Client: The target is the YdhG-like domain-containing protein from Paenibacillaceae, and both chains are numbered from their first residue.
Target sequence: MTAKKDNNKTKKLTGQEQAEKFLSELNHPLKPEIEYVRNIIREANDQLSEHMKWNAPSYFIHGDDRITFNLHGKEGFRLIFHCGSKVTEHAKGKPLFEDSTELLEWLAGDRAAIRFRSLDEIELKKESLKQVVNKWIDVTKDI
Starting binder sequence: GEEESREELRERLMKLIKELEEAARIMGDDEEELFEFYFSKMSPEELRRMLKLLRKMGYRKNPHRRKMRRVALEILRER

Predicted complex (target, then binder):
Amino acid sequence: MTAKKDNNKTKKLTGQEQAEKFLSELNHPLKPEIEYVRNIIREANDQLSEHMKWNAPSYFIHGDDRITFNLHGKEGFRLIFHCGSKVTEHAKGKPLFEDSTELLEWLAGDRAAIRFRSLDEIELKKESLKQVVNKWIDVTKDI
Amino acid sequence: GEEESREELRERLMKLIKELEEAARIMGDDEEELFEFYFSKMSPEELRRMLKLLRKMGYRKNPHRRKMRRVALEILRER
Repeated sequence: MTAKKDNNKTKKLTGQEQAEKFLSELNHPLKPEIEYVRNIIREANDQLSEHMKWNAPSYFIHGDDRITFNLHGKEGFRLIFHCGSKVTEHAKGKPLFEDSTELLEWLAGDRAAIRFRSLDEIELKKESLKQVVNKWIDVTKDI
Repeated sequence: GEEESREELRERLMKLIKELEEAARIMGDDEEELFEFYFSKMSPEELRRMLKLLRKMGYRKNPHRRKMRRVALEILRER
């Protein structure tokens, strides 16, 4: 016996709305700093879309994730710059590019991270972070 | 019922295990903290069912699954 309800569908949240809800409910000591970095990413590149992936806000273009928050560590938080779920041919090679800002800590040829510990640190890095965001997207757009 | 069936729970947990393996690869070397974050929110029954699933899927040759198992066991012992 099934109850038929043709109008009980709730409107599905957009990826951005899901991220906003996640952040509104977030219990993290650096929550204001996380939200500030989120705003920097969104200001840096208006081609990036936002959704939730791997239980964190993640930024994608043309269906491929490229920048994802890592919020589960105990020493601040990180942004992970990557090429999505696929292991690329670049993973075992040299870094995808020479990072003139020196913000990136390379984890593999196709993955890098930036760690943030305080608002002051983020303010100092703000313009360089915007440069790195755009450089990452430009270099990885064909991967 | 309206409650999650055993089959639905198994599928959800299998999907979670595979998603956590992917997350561990992408996000780097702090996987114990990653797994603690997810597992601490699970009920003891869900954790026990995940441990059974990890054994069936195989964990001995999978470093991520071995760490998942260790973290889940530690959380259950602390409850």
The structures and the binding changes discussed here are all a computational model's predictions, not observations.

Client: The first mutant pairs Ala23Arg with Asp30Ser. On the binder, Ala23 sits in helix 1 against the target's Trp54, while Asp30, in the loop after that helix, lies against the target's His72 and forms a salt bridge with its Arg78. Does the pair reduce binding to the target?

Consultant: Yes, the prediction is that it reduces it, so the starting design remains the reference. Arg23 stays against Trp54 and its side chain hydrogen-bonds to that residue's backbone, but Ser30 has no lasting contact with the target. A likely factor is the lost charge opposite Arg78, though with two edits made together neither can be blamed alone.

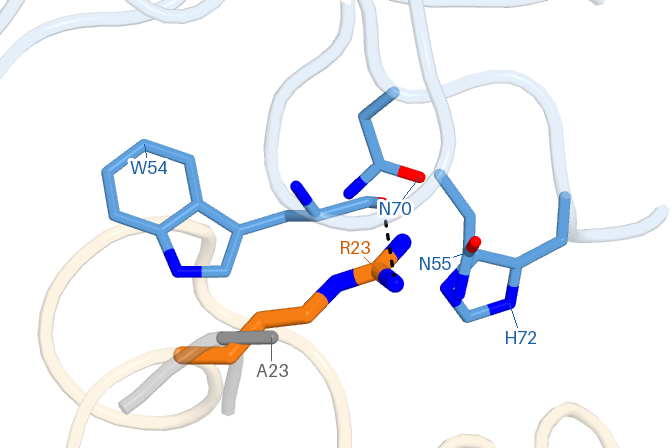
Close-up of Ala23Arg with the target's Trp54, Asn55, Asn70 and His72, the old side chain in gray, the new one in orange and the target's residues in blue. Dashes in these pictures mark polar contacts in a single prediction; the description keeps to bonds found in a majority of the models.

Client: I wonder if you could help me understand the effect of Arg25Gln plus Ile26Asn on how well the binder recognises the target. Both residues are in helix 1. The Arg25 side chain hydrogen-bonds to the backbone of the target's Ser85 and rests on Val87; Ile26 lies against Trp54 and His82. The backbones of both hydrogen-bond to the target's Arg111.

Consultant: Recognition is predicted to suffer, and the reference is unchanged. The model doesn't settle on a placement for this mutant, so there are no new contacts to read. The edits remove a positive charge and turn a greasy side chain polar, and either change could plausibly hurt; this mutant can't separate them.

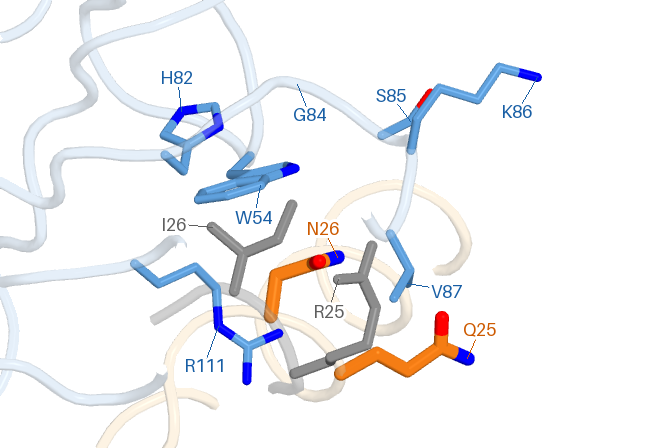
Close-up of Arg25Gln and Ile26Asn with the target's Trp54, His82, Gly84, Ser85, Lys86, Val87 and Arg111.

Client: I'm planning to introduce Phe37Tyr. Phe37 is in the binder's helix 2, against the target's Asn55 and His72. What happens to binding?

Consultant: Binding is predicted to increase, so Tyr37 is carried forward into the reference. Tyr37 keeps its contact with His72 but not the one with Asn55, and the binder's Met27 lets go of Trp54. The contact list is therefore shorter, and doesn't explain the gain. Perhaps it helps that tyrosine keeps the aromatic ring and adds a polar group among polar target residues.

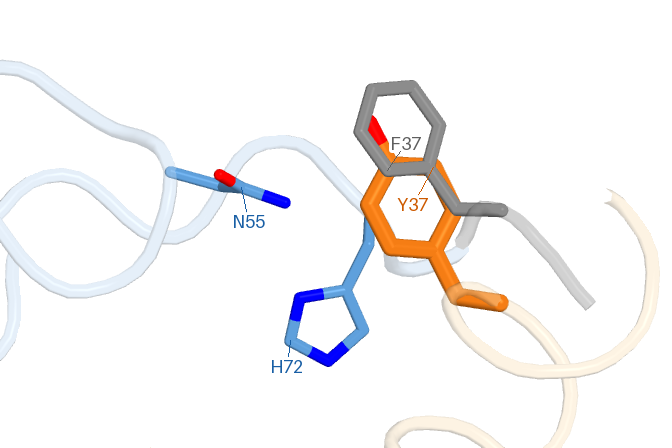
Close-up of Phe37Tyr with the target's Asn55 and His72.

Client: Next is Met27Asp, a single edit. Met27 is in the loop after helix 1 and now touches the target's Asn70. Does the edit reduce binding?

Consultant: Yes, and by a wide margin in the prediction; Met27 stays. The model finds no placement it trusts, so Asp27 has no contacts to describe. One possible reason is that it adds another negative charge to a loop already holding Asp29 and Asp30.

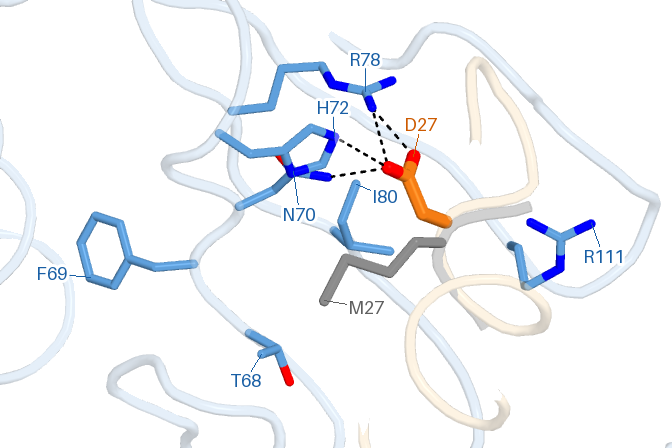
Close-up of Met27Asp with the target's Thr68, Phe69, Asn70, His72, Arg78, Ile80 and Arg111.

Client: I wonder if you could explain how Ile26Asp, on its own, affects recognition of the target. Ile26 still lies against Trp54 and His82, with its backbone hydrogen-bonded to Arg111.

Consultant: Recognition is predicted to suffer badly, and the reference keeps Ile26. Again no reliable placement emerges. Since this is the only edit, the loss belongs to position 26: a charged side chain probably can't replace a nonpolar one beside Trp54.

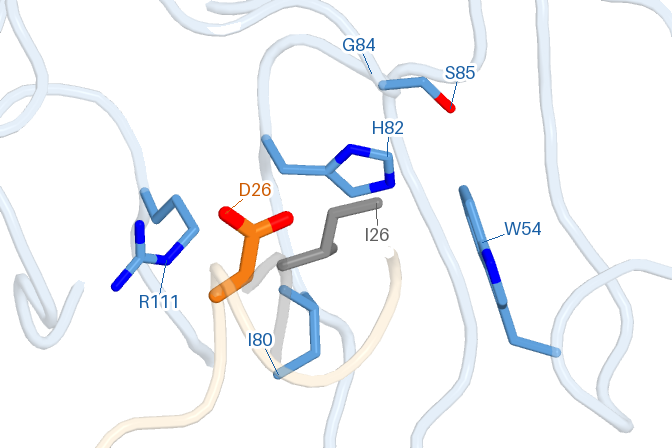
Close-up of Ile26Asp, laid onto the earlier design's pose, with the target's Trp54, Ile80, His82, Gly84, Ser85 and Arg111.

Client: I'm planning to introduce Ile26Lys and Met27Lys together, replacing the same Trp54 and His82 contacts at 26 and the Asn70 contact at 27. What happens to binding?

Consultant: Binding is predicted to drop sharply, and neither edit is kept. The model can't place this mutant with confidence either. Two nonpolar side chains become positively charged, which likely costs the contact with Trp54, but the two lysines can't be told apart here.

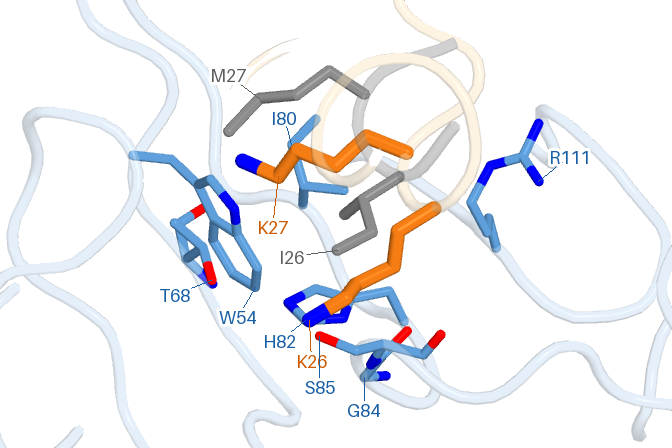
Close-up of Ile26Lys and Met27Lys, laid onto the earlier design's pose, with the target's Trp54, Thr68, Ile80, His82, Gly84, Ser85 and Arg111.

Client: Then Met27Val with Glu33Trp. Met27 touches Asn70, and Glu33, in helix 2, only grazes the target's His72, Gly73 and Lys74. Does this mutant reduce binding?

Consultant: Yes, a reduction is predicted, and the reference stands. Trp33 does settle against His72, and the binder's Asp30 gains a hydrogen bond to that same histidine. Val27, however, makes only slight contact with Asn70, Arg78 and Arg111, and the binder's Glu22 loses its hydrogen bond to Trp54. Valine's smaller size may explain the thinner contact at 27, but the edits' shares of the loss are unknown.

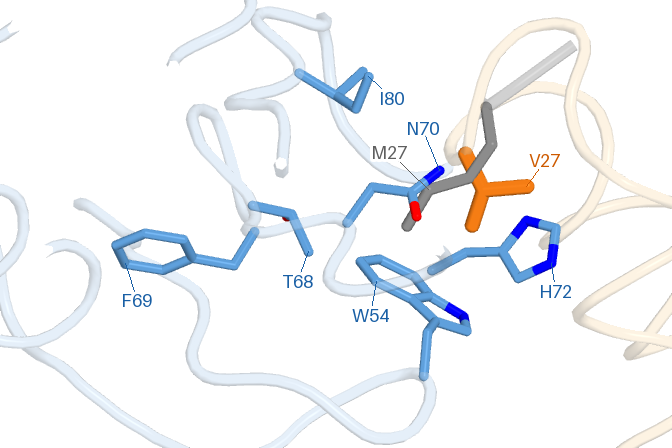
Close-up of Met27Val with the target's Trp54, Thr68, Phe69, Asn70, His72 and Ile80.

Client: I wonder what Arg25Lys combined with Asp29Ala does to recognition. The Arg25 side chain hydrogen-bonds to the backbone of Ser85 and touches Ser85 and Val87, while its own backbone bonds to Arg111. Asp29, in the loop, forms a salt bridge with the target's Arg78.

Consultant: Recognition is predicted to be worse, so both original residues remain. Lys25 keeps only the backbone hydrogen bond to Arg111, and Ala29 has no steady contact. Met27 returns to Trp54, but Glu22 loses its hydrogen bond there. Alanine can't pair with Arg78, which probably matters, though the lysine edit may contribute too.

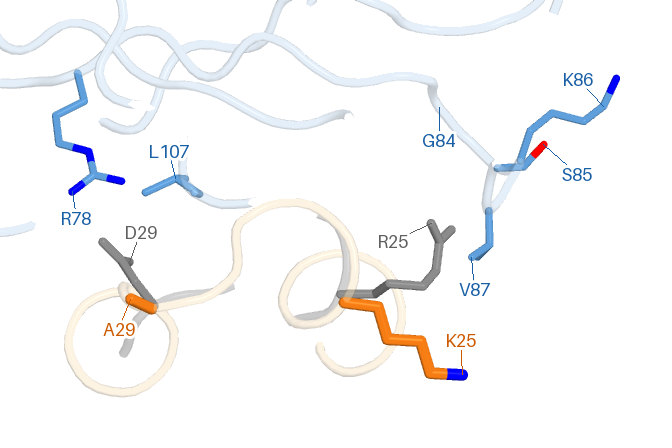
Close-up of Arg25Lys and Asp29Ala with the target's Arg78, Gly84, Ser85, Lys86, Val87 and Leu107.

Client: I'm planning to introduce Glu22His and Ile26His, both in helix 1. Glu22 hydrogen-bonds to Trp54 and lies against it; Ile26 touches Trp54 and His82. What happens to binding?

Consultant: Binding is predicted to fall steeply, and the reference is untouched. No dependable placement comes out, so the histidines' contacts are unknown. Histidine is more polar than isoleucine, which may suit position 26 poorly, but the double edit leaves the part played by position 22 open.

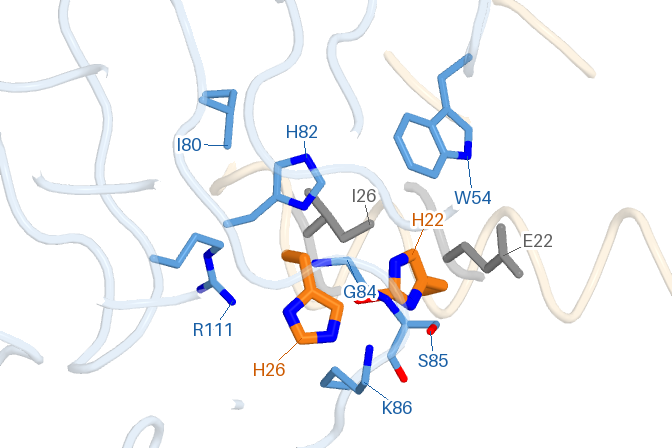
Close-up of Glu22His and Ile26His with the target's Trp54, Ile80, His82, Gly84, Ser85, Lys86 and Arg111.

Client: Does Arg25Ser with Glu33Arg reduce binding to the target? Arg25 reaches Ser85 and Val87 as before, and Glu33 grazes His72, Gly73 and Lys74.

Consultant: Yes, the model predicts weaker binding, and neither edit is adopted. Ser25 retains just the backbone hydrogen bond to Arg111. Arg33 moves against His72, and the backbone of the binder's Glu19 gains a hydrogen bond to Trp54. Serine is probably too short to replace arginine's contacts, but the charge reversal at 33 could also be at fault.

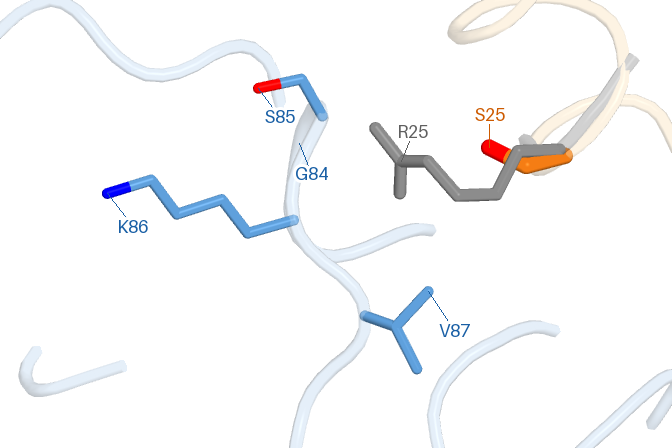
Close-up of Arg25Ser with the target's Gly84, Ser85, Lys86 and Val87.

Client: I wonder if you could help me understand Ala23Gly plus Asp29Glu. Ala23 lies against Trp54, and Asp29 holds Arg78 through a salt bridge.

Consultant: Recognition is predicted to improve, and both edits join the reference. Gly23 now just brushes Trp54, while Glu29 keeps the salt bridge to Arg78. Glu19's backbone hydrogen-bonds to Trp54. Glu22 swaps its hydrogen bond to Trp54 for a salt bridge with the target's Lys53, though it also sits near the like-charged Asp64. Arg25 loses its hydrogen bond to Ser85's backbone. Keeping the negative charge at 29 probably helps, but the pair shares the credit.

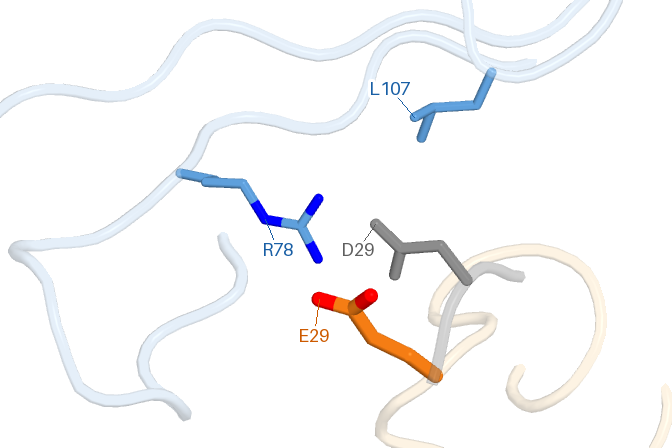
Close-up of Asp29Glu with the target's Arg78 and Leu107.

Client: I'm planning to introduce Leu34Ile. Leu34 is in helix 2, against Trp54. What happens to binding?

Consultant: Binding is predicted to stay about where it is, so the reference keeps Leu34. Ile34 makes only marginal contact with His72, while Met27 picks up Thr68. The two side chains are alike in size and both nonpolar, which may be why so little changes.

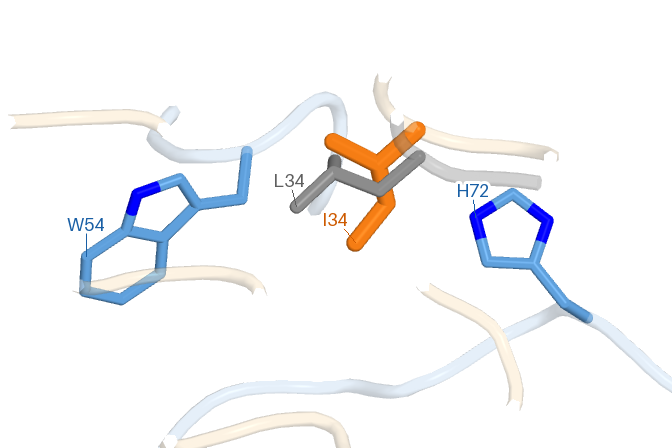
Close-up of Leu34Ile with the target's Trp54 and His72.

Client: Does Glu22Arg reduce binding? Glu22 now pairs with Lys53, touches Trp54, Gly84 and Ser85, and its side chain hydrogen-bonds to Ser85's backbone, with Asp64 close by.

Consultant: No, binding is predicted to hold at about the same level, and the reference keeps Glu22. Arg22 stays against Trp54 and Ser85 but sits near the like-charged Lys53. The binder's Glu19 takes over the salt bridge with Lys53, which may offset the reversed charge.

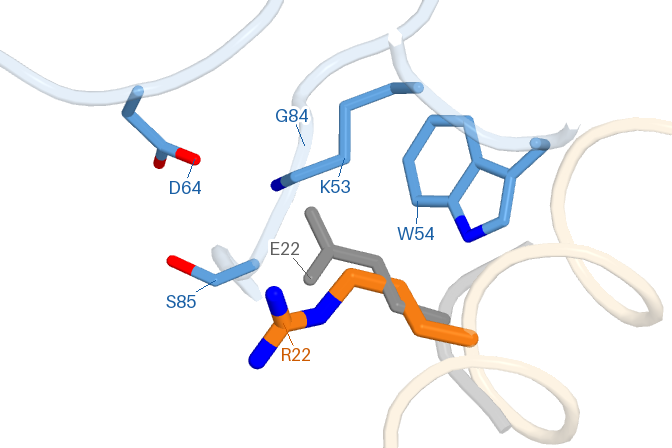
Close-up of Glu22Arg with the target's Lys53, Trp54, Asp64, Gly84 and Ser85.

Client: I wonder how Met27Glu, by itself, affects recognition. Met27 touches Asn70 in the current reference.

Consultant: Recognition is predicted to suffer, so Met27 remains. Glu27 gives up Asn70 for a hydrogen bond to His72. As with Asp27 earlier, the added negative charge in a loop that already has Glu29 and Asp30 may be the problem.

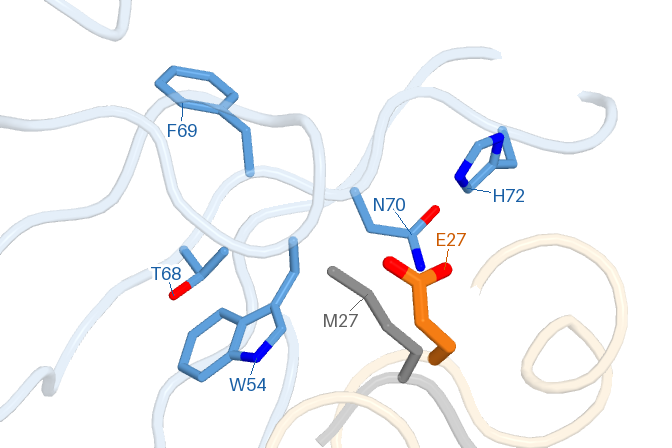
Close-up of Met27Glu with the target's Trp54, Thr68, Phe69, Asn70 and His72.

Client: I'm planning to introduce Glu74Arg. Glu74 is in helix 4 and has no steady contact with the target. What happens to binding?

Consultant: Binding is predicted to increase, and Arg74 enters the reference. It doesn't touch the target either. Elsewhere, Met27 returns to Trp54 and its backbone hydrogen-bonds to Arg78, while Glu22 loses its salt bridge with Lys53. Nothing at position 74 itself explains the gain.

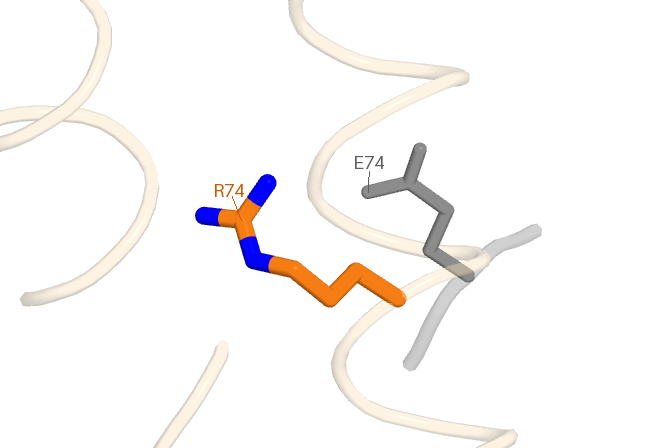
Close-up of Glu74Arg, where no target residue is close enough to be drawn.

Client: Now Met27Asp again, this time with Asp30Gly. Met27 touches Trp54 and Asn70, with its backbone bonded to Arg78. Asp30 hydrogen-bonds to Asn70, lies against His72 and forms a salt bridge with Arg78. Does the pair reduce binding?

Consultant: No, the prediction is that it increases it, and both edits are carried forward. Asp27 hydrogen-bonds to Asn70, forms a salt bridge with Arg78 and touches Ile80. Gly30 only skims His72, and Glu29's backbone gains a hydrogen bond to Asn70. In exchange, Glu33 loses its contact with His72 and Tyr37 its hydrogen bond to Asn55. It looks as though the negative charge has moved from 30 to 27 rather than been added, which may be why Asp27 is tolerated now. The rest of the reference has changed as well, so that remains an inference.

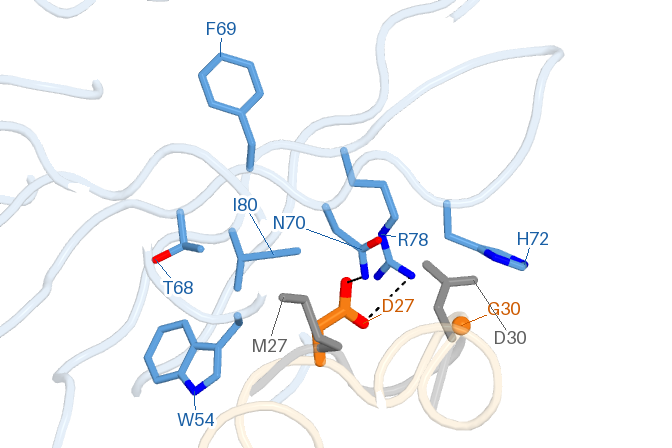
Close-up of Met27Asp and Asp30Gly with the target's Trp54, Thr68, Phe69, Asn70, His72, Arg78 and Ile80.

Client: That was the last edit. Which design comes out best?

Consultant: The last mutant does, carrying Ala23Gly, Met27Asp, Asp29Glu, Asp30Gly, Phe37Tyr and Glu74Arg. It is predicted to bind far better than the starting design.
Final binder sequence: GEEESREELRERLMKLIKELEEGARIDGEGEEELFEYYFSKMSPEELRRMLKLLRKMGYRKNPHRRKMRRVALRILRER

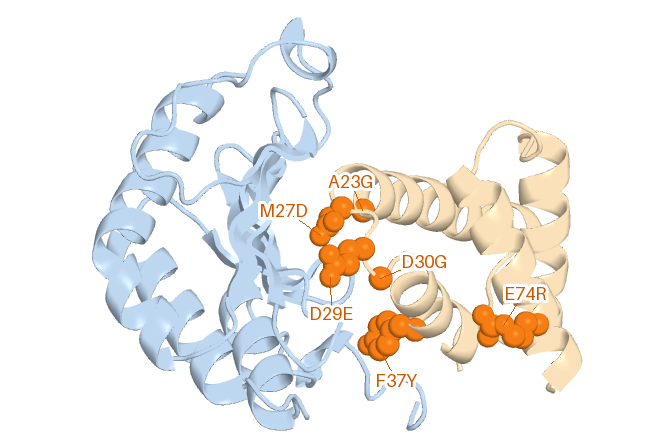
The whole final complex, with the target in pale blue, the binder in pale orange and the side chains that differ from the start as orange spheres.

Client: So what does this target want from a binder?

Consultant: The predictions favor a nonpolar anchor facing the target's Trp54 and His82. Ile26 fills that role, and every polar or charged replacement there scores worse, with aspartate showing it alone. Leu34 supports it against Trp54, and isoleucine serves about equally well.

Facing the target's Arg78, they favor negative charge in the binder's loop, but in the right places. Glu29 and Asp27 both pair with Arg78 in the final design. Acid at 27 is predicted to fail while Asp30 is present and to work once 30 is glycine, so avoid simply piling up acids there.

Position 25 is best left as arginine: glutamine, lysine and serine all accompany losses, though always alongside another edit. Position 37 favors tyrosine over phenylalanine. Position 22 tolerates either charge, so it seems less critical. Glycine at 23 is acceptable in company, but its own effect is unknown, and neither tryptophan nor arginine at 33 has come with a gain. Finally, Glu74Arg is a reminder that a residue away from the interface can matter in the predictions without the contacts showing why.